The target was a DUF5666 domain-containing protein from an unclassified Hyphomicrobium, and the sequence used may be a single domain of it. The site was a short loop and the strands around it, approached by a nanobody (VHH).

Target sequence: MRQLLQRSARLAILIAGNATASTAHHTYVKKYDSAKKLTLSGTVENVRFSNPHIFFTLETAKGSWTIETESIAVAKAKGLTTTHLKSGAKATVTGWPARGGGAELGLATISFPGGPSVSMRGTAR

Starting nanobody: DVQLQASGGGSVQAGGSLRLSCVASQNIFSLESVGWYRQVPGSQRERVALIADGEIKYAGSVEGRFTISRDNAKNSIYLQMNNLKPEDSAVYYCRAFDGTAYWGQGTQVTVSS

Folding the sequences together gives this model.
């Protein structure tokens, strides 16, 4: 039942070109509003565990949010792995919303109930 | 799991109206939120209207023209779309959330000038 509904899931268009890690970093600080920090809880879906940045969708009561994290190497070094970041996982995230008002969040922290808490970034920089 | 079946799409001239319906396979009273999204080819699916915690929110582009409602007895969610514009043309999807998101198949709305 749910699986048929999931077929209509997200077309996330990533405009990340051939960006290097440095270029992606500069785009990140321009994209997200450091003056605002949100907390969202929901279910992880559509994980793109890949470079240059890992992305996933967090399905919340307030809608679908695209969550941008870091490269695979950075995420693993901070303790974010596919062991916990997988479709169906419950999670609470904090982070900074996109300046353009879209439902996109730059990840600060993520926690899994009964599991780890990961600090991805201390600031929106 | 919740199955959602959306209907009521079609073609209409600018300034016209359409009413979308979405029937859920289960009781929608216990759902944390219900809403409508739309998608134009090549773009991300965008939120059009949401009912959550007794509050209703609309995308700015549709506020004042669209009205979301729910009928718990019929397990149905509606979107009344008035004063339609060509930029409202999209596939419309209903969404329900109970800790997990459920999506309808979508219904096409086409508004011609």
């Amino acid at each position: 039942m749910r699986q048929l509904l999931q077929r209509s899931a997200r077309l996330a268009i990533l405009i990340a070109g051939n960006a290097t890690a440095s270029t992606a970093h500069h785009t990140y600080v321009k994209k997200y509003d450091s003056a605002k920090k949100l907390t969202l809880s929901g279910t992880v879906e559509n994980v793109r565990f890949s470079n240059p940045h890992i992305f996933f969708t967090l399905e919340t009561a307030k809608g679908s949010w695209t969550i941008e994290t870091e490269s695979i190497a950075v995420a693993k070094a901070k303790g974010l792995t596919t062991t916990h970041l997988k479709s169906g996982a419950k999670a609470t995230v904090t982070g900074w919303p996109a300046r353009g008002g879209g439902a996109e969040l730059g990840l600060a922290t993520i926690s899994f109930p009964g599991g780890p808490s990961v600090s991805m970034r201390g600031t929106a920089r | 799991d919740v199955q959602l079946q959306a209907s009521g799409g079609g073609s209409v001239q600018a300034g016209g109206s359409l009413r979308l319906s979405c029937v859920a396979s289960q009781n929608i009273f216990s759902l944390e939120s219900v809403g409508w999204y739309r998608q134009v080819p090549g773009s991300q699916r965008e939120r059009v209207a949401l009912i959550a915690d007794g509050e209703i929110k609309y995308a700015g582009s549709v506020e004042g023209r669209f009205t979301i409602s729910r009928d718990n007895a019929k397990n149905s969610i509606y979107l009344q779309m008035n004063n339609l514009k060509p930029e409202d043309s999209a596939v419309y999807y209903c969404r329900a959330f109970d800790g997990t998101a459920y999506w309808g198949q979508g219904t096409q709305v086409t508004v011609s000038s």

Numbering is sequential along each chain, with no antibody scheme applied. Nothing was measured; all structures and effects on binding were computed.

The target's loop, Ala61 and Lys62, lay between strands carrying Glu59 and Thr60 on one side and Gly63, Ser64 and Thr66 on the other, with Thr43, Glu45 and Lys90 nearby. Each round altered the incumbent, the best nanobody so far, and its substitutions were kept only if the prediction improved.

## Round 1: L50V

The nanobody's Leu50, in CDR2, rested against target Lys62. The predicted effect of L50V on binding was a reduction. No reliable pose emerged, and the shorter valine may have fallen short of the lysine's hydrocarbon stem.

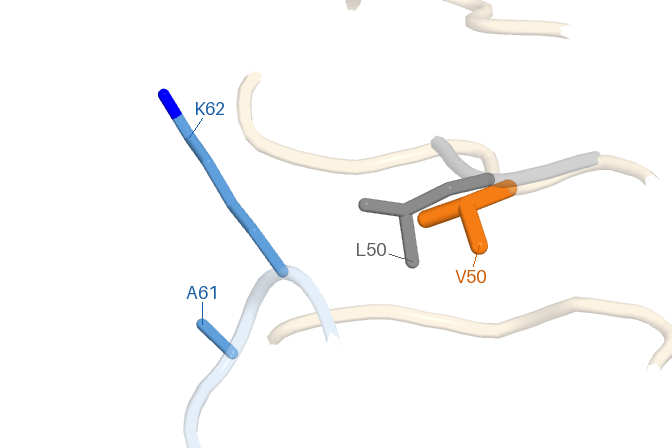
L50V near Ala61 and Lys62, with the old side chain gray, the new one orange and target residues blue. Dashes in these pictures mark polar contacts in a single prediction; the text follows the consensus of the predictions, so the two can differ.

## Round 2: A52P/F97Y

Ala52 in CDR2 grazed target Ala61, while Phe97 in CDR3 lay across target Glu59, Thr60 and Ala61. The variant was predicted to bind far less avidly than the incumbent. Its placement was uncertain. Proline might have strained CDR2, but neither substitution was isolated.

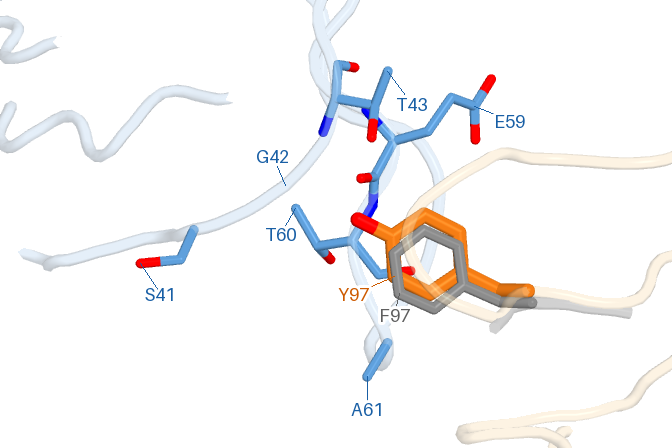
F97Y laid onto the incumbent's pose, near target Glu59, Thr60 and Ala61.

## Round 3: E32G

Glu32 in CDR1 made only glancing contact with target Ala61. With E32G, binding was predicted to become much weaker, and no dependable pose emerged. So light a contact hardly explained the loss; glycine may have loosened CDR1.

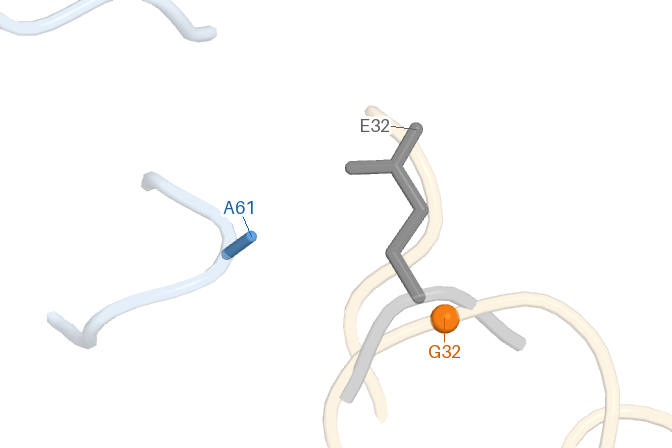
E32G superimposed on the incumbent's pose, beside target Ala61.

## Round 4: F97L

This substitution put leucine in place of the ring covering target Glu59 through Ala61. The mutant was expected to bind much less avidly than the incumbent, and could not be placed reliably. Leucine remained hydrophobic, but probably lacked the flat face needed to cover this stretch.

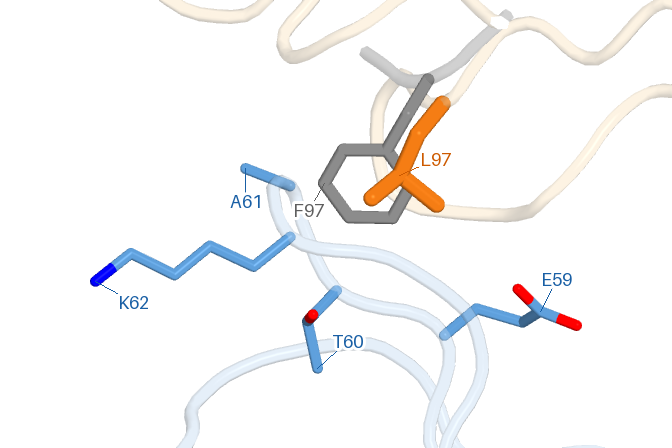
F97L laid onto the incumbent's pose, near target Glu59 through Lys62.

## Round 5: F97S/G99H/Y102W

Alongside Phe97 in CDR3, Gly99 hydrogen-bonded through its backbone to target Thr43 and Lys90, while Tyr102 had no lasting contact. The predicted effect was a large reduction in binding. No clear pose remained. Losing the ring or crowding the glycine's position could each have contributed.

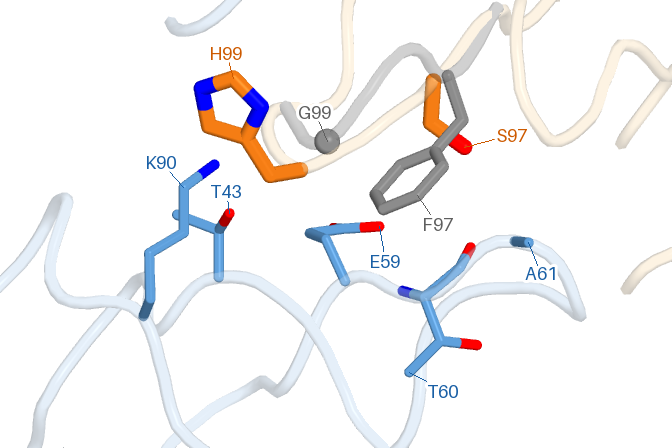
F97S/G99H superimposed on the incumbent's pose, near target Thr43, Glu59 through Ala61, and Lys90.

## Round 6: G99L/A101S/Y102W

Gly99 and Tyr102 changed again, together with Ala101, which nestled against target Glu59. The variant was predicted to bind far less avidly than the incumbent. Its pose was unresolved, and the cost of adding bulk at 99 could not be separated from the other changes.

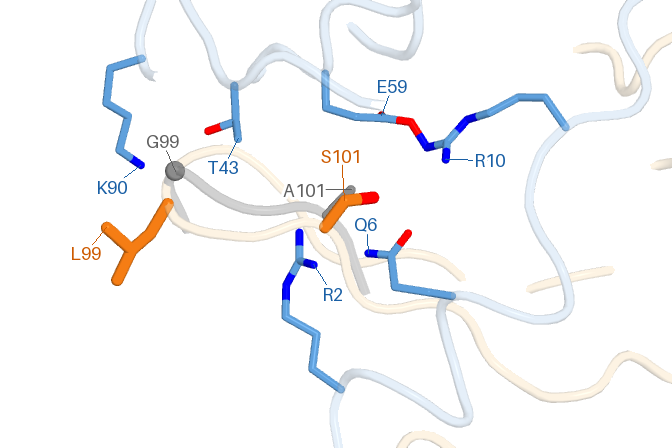
G99L/A101S laid onto the incumbent's pose, with target Thr43, Glu59 and Lys90.

## Round 7: S33T

Ser33 in CDR1 touched target Ala61 and hydrogen-bonded to its backbone. With S33T, predicted binding became much weaker, and no convincing pose formed. Threonine retained the hydroxyl, so its extra methyl group may have crowded the loop or misdirected the bond.

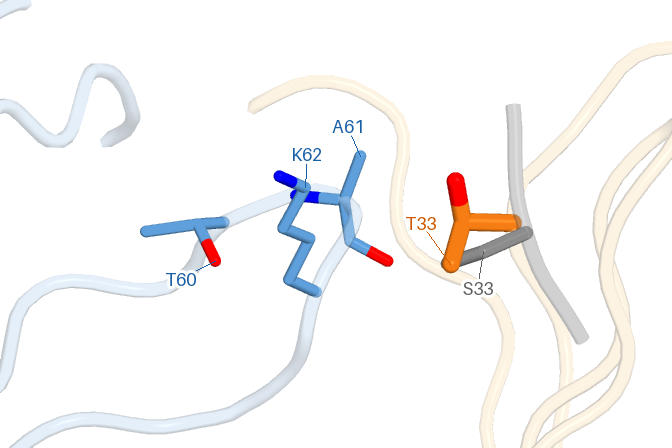
S33T superimposed on the incumbent's pose, beside target Thr60, Ala61 and Lys62.

## Round 8: G99F/Y102K

Phenylalanine replaced the glycine bonded to target Thr43 and Lys90, and lysine replaced the non-contacting Tyr102. The mutant was expected to bind far less avidly than the incumbent, with no settled position. The ring might have obstructed the backbone's approach, though Y102K could also have mattered.

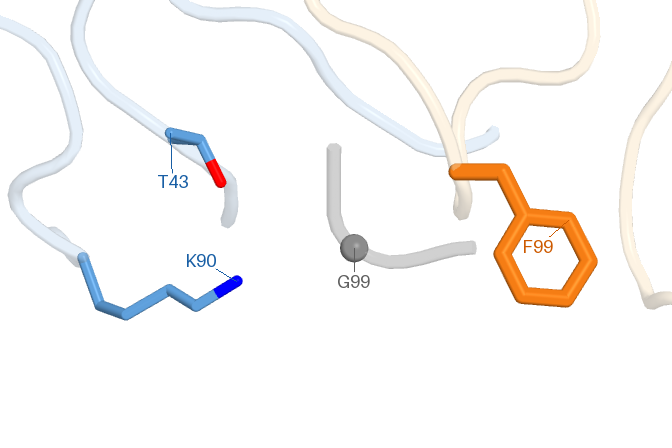
G99F laid onto the incumbent's pose, facing target Thr43 and Lys90.

## Round 9: I28V/A52P

Ile28 in CDR1 had no persistent target contact, and Ala52 only brushed target Ala61. The modelled effect was a large reduction in binding. No credible pose appeared. Proline had now featured in two losses, consistent with backbone strain, but never alone.

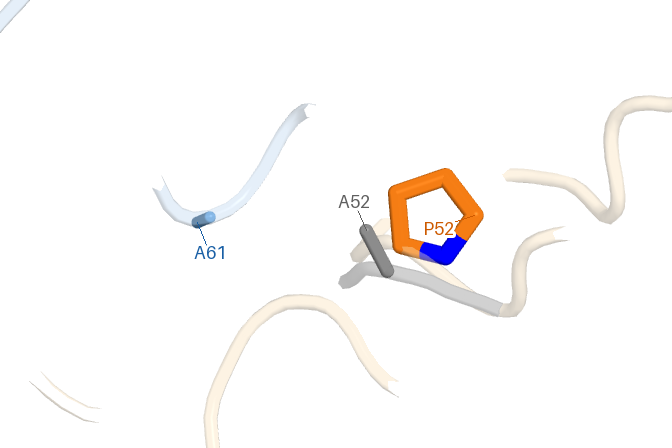
A52P superimposed on the incumbent's pose, beside target Ala61.

## Round 10: F97M

Methionine replaced the phenylalanine lying over target Glu59 through Ala61. The variant was predicted to bind much less avidly than the incumbent, and its pose was doubtful. A flexible hydrophobic chain apparently could not stand in for a rigid ring.

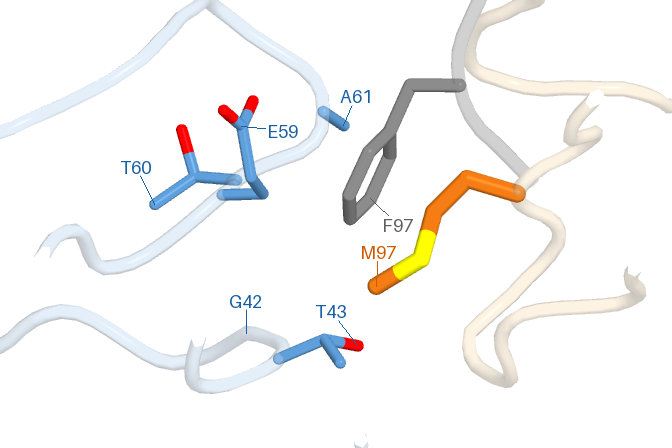
F97M near target Thr43, Glu59, Thr60 and Ala61.

## Round 11: S33K/T100I

Ser33 bonded to the backbone of target Ala61, while Thr100 in CDR3 skimmed target Thr43 and Lys90. Binding was predicted to become far weaker. No reliable pose was found. Lysine probably fitted poorly in the serine's small space, although T100I's share was unknown.

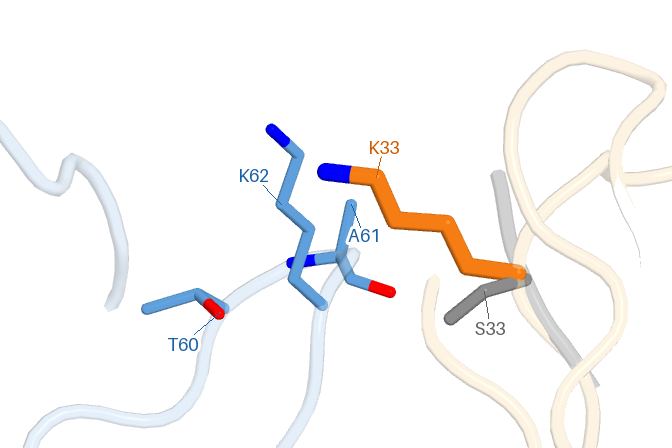
S33K laid onto the incumbent's pose, near target Thr60, Ala61 and Lys62.

## Round 12: G99L

Here the glycine bonded to target Thr43 and Lys90 changed alone. The mutant was expected to bind much less avidly than the incumbent, and had no dependable pose. Glycine probably permitted a close approach, or a backbone turn, that larger residues could not.

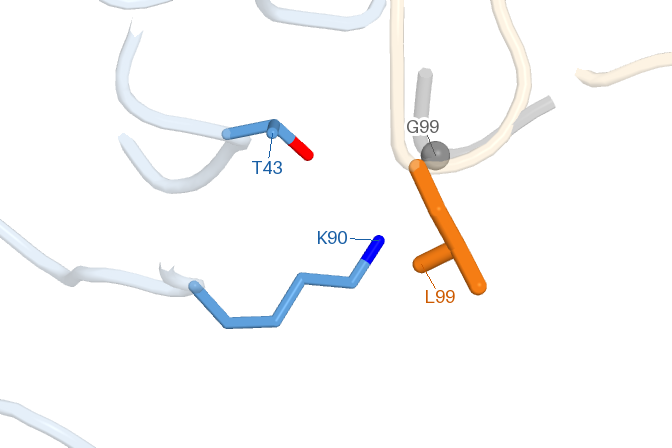
G99L superimposed on the incumbent's pose, facing target Thr43 and Lys90.

## Round 13: I28V/A52V

Valine replaced both Ile28, which made no regular contact, and Ala52, at the edge of target Ala61. The computed effect on binding was a large reduction, with the pose left uncertain. The contacts did not explain this, and neither substitution could be blamed individually.

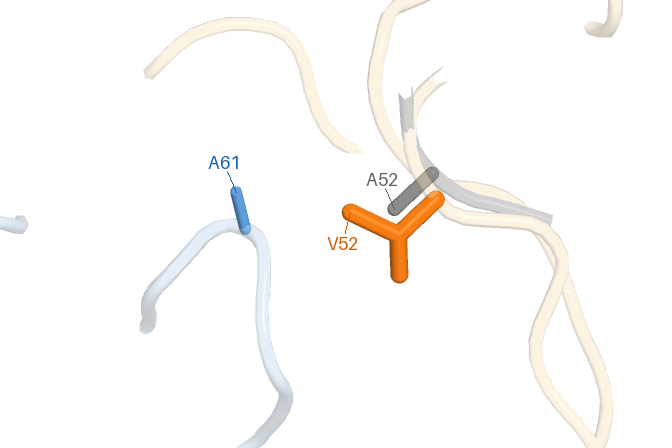
A52V beside target Ala61.

## Round 14: L50P/R95L/T100K

Leu50 leaned on target Lys62, and Thr100 grazed target Thr43 and Lys90. Arg95 in CDR3 formed a salt bridge with target Glu59, bonded to the Thr60 backbone and touched Gly63. The variant was predicted to bind far less avidly than the incumbent. It had no clear pose. Leucine could not supply arginine's polar bonds, and proline may have distorted CDR2, but these costs were inseparable.

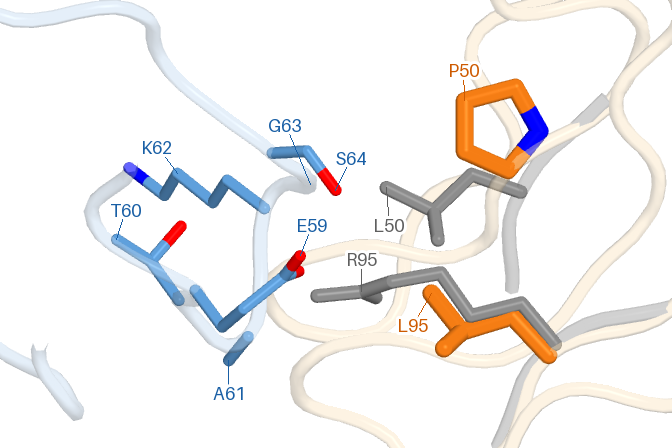
L50P/R95L laid onto the incumbent's pose, along target Glu59 through Ser64.

## Round 15: F29D/F97Y/T100R

Phe29 in CDR1 had no lasting contact, Phe97 covered target Glu59 through Ala61, and Thr100 lightly touched target Thr43 and Lys90. Predicted binding became stronger, and this variant became the incumbent.

The pose shifted. Tyr97 preserved the ring's packing and added a hydrogen bond to the backbone of target Glu59, while neither Asp29 nor Arg100 made steady contact. Keeping an aromatic ring probably preserved the fit, but the gain could not be assigned to one substitution.

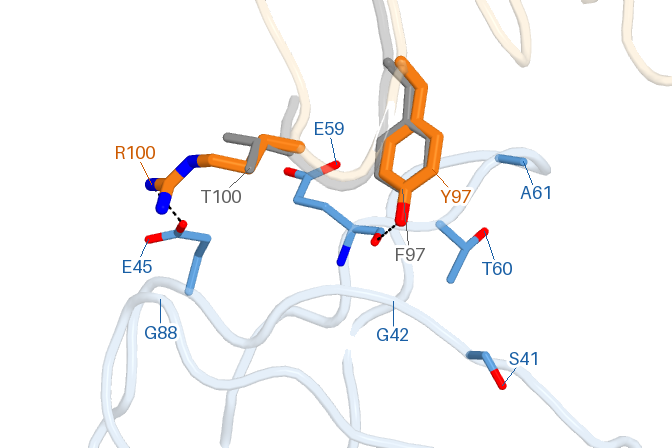
F97Y/T100R near target Glu45, Glu59, Thr60 and Ala61.

## Round 16: Y97D

The incumbent's Tyr97 covered target Glu59 through Ala61 and bonded to the Glu59 backbone. The Y97D mutant was expected to bind far less avidly, and yielded no trustworthy pose. Aspartate removed the ring and probably brought an unfavorable negative charge near Glu59.

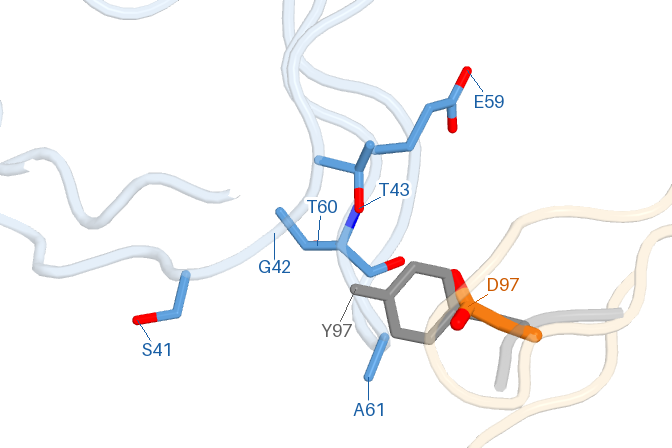
Y97D superimposed on the incumbent's pose, near target Glu59, Thr60 and Ala61.

## Round 17: A52V

The nanobody's Ala52 still scarcely reached target Ala61. The predicted effect of A52V was an improvement, and it was carried forward.

Val52 packed against both Ala61 and Lys62 of the target, suggesting that its added methyl groups filled space beside the loop. The contrast with round 13 could have reflected I28V there, or the altered sequence and pose inherited from round 15.

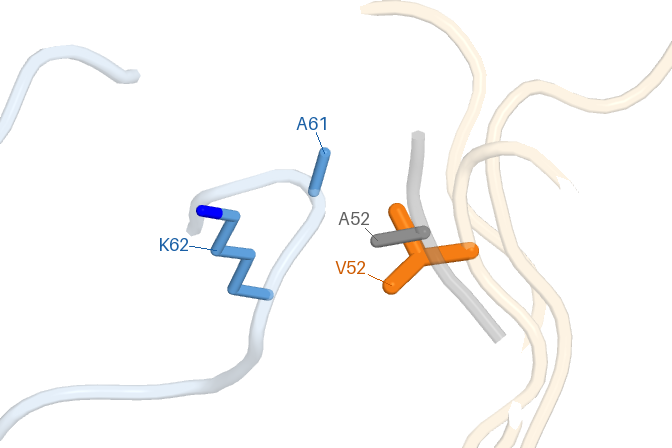
A52V beside target Ala61 and Lys62.

## Round 18: Y97F/D98K

Tyr97 supplied its packing and its bond to the backbone of target Glu59, while neighboring Asp98 had no persistent contact. The variant was predicted to bind more avidly than the incumbent, and replaced it.

Phe97 kept the packing without the hydrogen bond, and Lys98 made no steady contact. Elsewhere, the nanobody's Gln44 gained a hydrogen bond to target Thr66 and Arg100 settled against target Thr43, while Glu32 lost its packing on target Ala61. The tyrosine hydroxyl thus appeared dispensable. A more positive CDR3 may have suited the nearby target glutamates, but neither substitution was isolated.

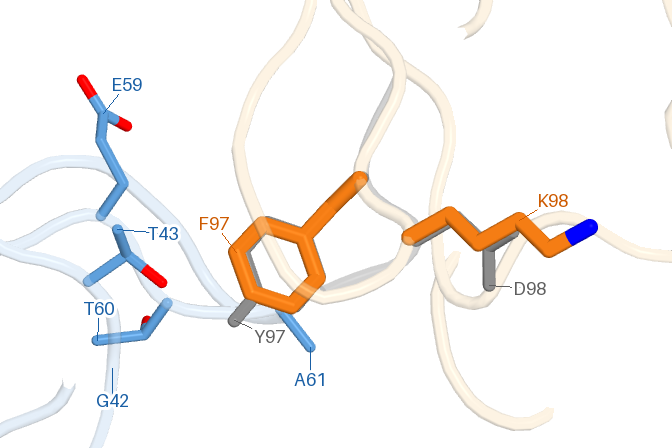
Y97F/D98K with target Thr43, Glu59, Thr60 and Ala61.

## The final design

The best design overall came from round 18 and differed from the start by F29D/A52V/D98K/T100R. It was predicted to bind far better than the starting nanobody, with a confidently modelled interface.

Final nanobody: DVQLQASGGGSVQAGGSLRLSCVASQNIDSLESVGWYRQVPGSQRERVALIVDGEIKYAGSVEGRFTISRDNAKNSIYLQMNNLKPEDSAVYYCRAFKGRAYWGQGTQVTVSS

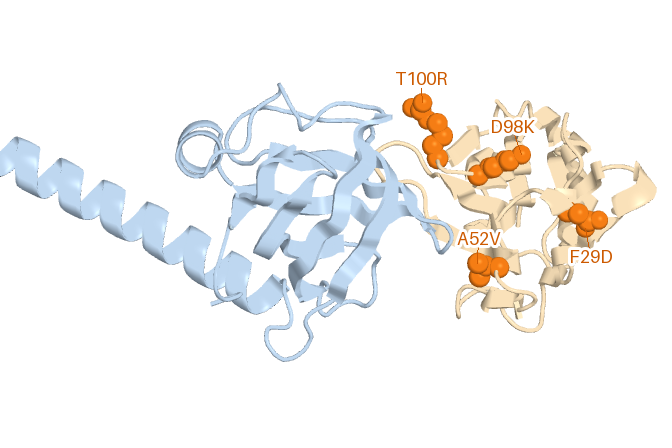
The final complex, with the target pale blue, the nanobody pale orange and side chains differing from the start as orange spheres.

## What the target wanted from a binder

The predictions favored a close fit around target Glu59 through Ser64. The nanobody needed an aromatic ring at 97, phenylalanine or tyrosine, and glycine at 99 for its backbone bonds to target Thr43 and Lys90. Serine at 33 bonded to the backbone of target Ala61, while hydrophobic Leu50 and Val52 enclosed the loop.

Polar contacts completed the modelled interface. The nanobody's Arg95 and Arg100 formed salt bridges with target Glu59 and Glu45, respectively, and its small Ala101 lay against Glu59. Framework residues Tyr37 and Arg47 bonded to the target backbone at Ser64 and Lys62, and Gln44 bonded to target Thr66. None of these roles was tested by a lone substitution.

The predictions disfavored non-aromatic residues at 97, bulk at 33 or 99, a shorter side chain at 50, and glycine at 32. Proline in CDR2, I28V and removal of Arg95 also warranted caution, though each appeared only in combinations.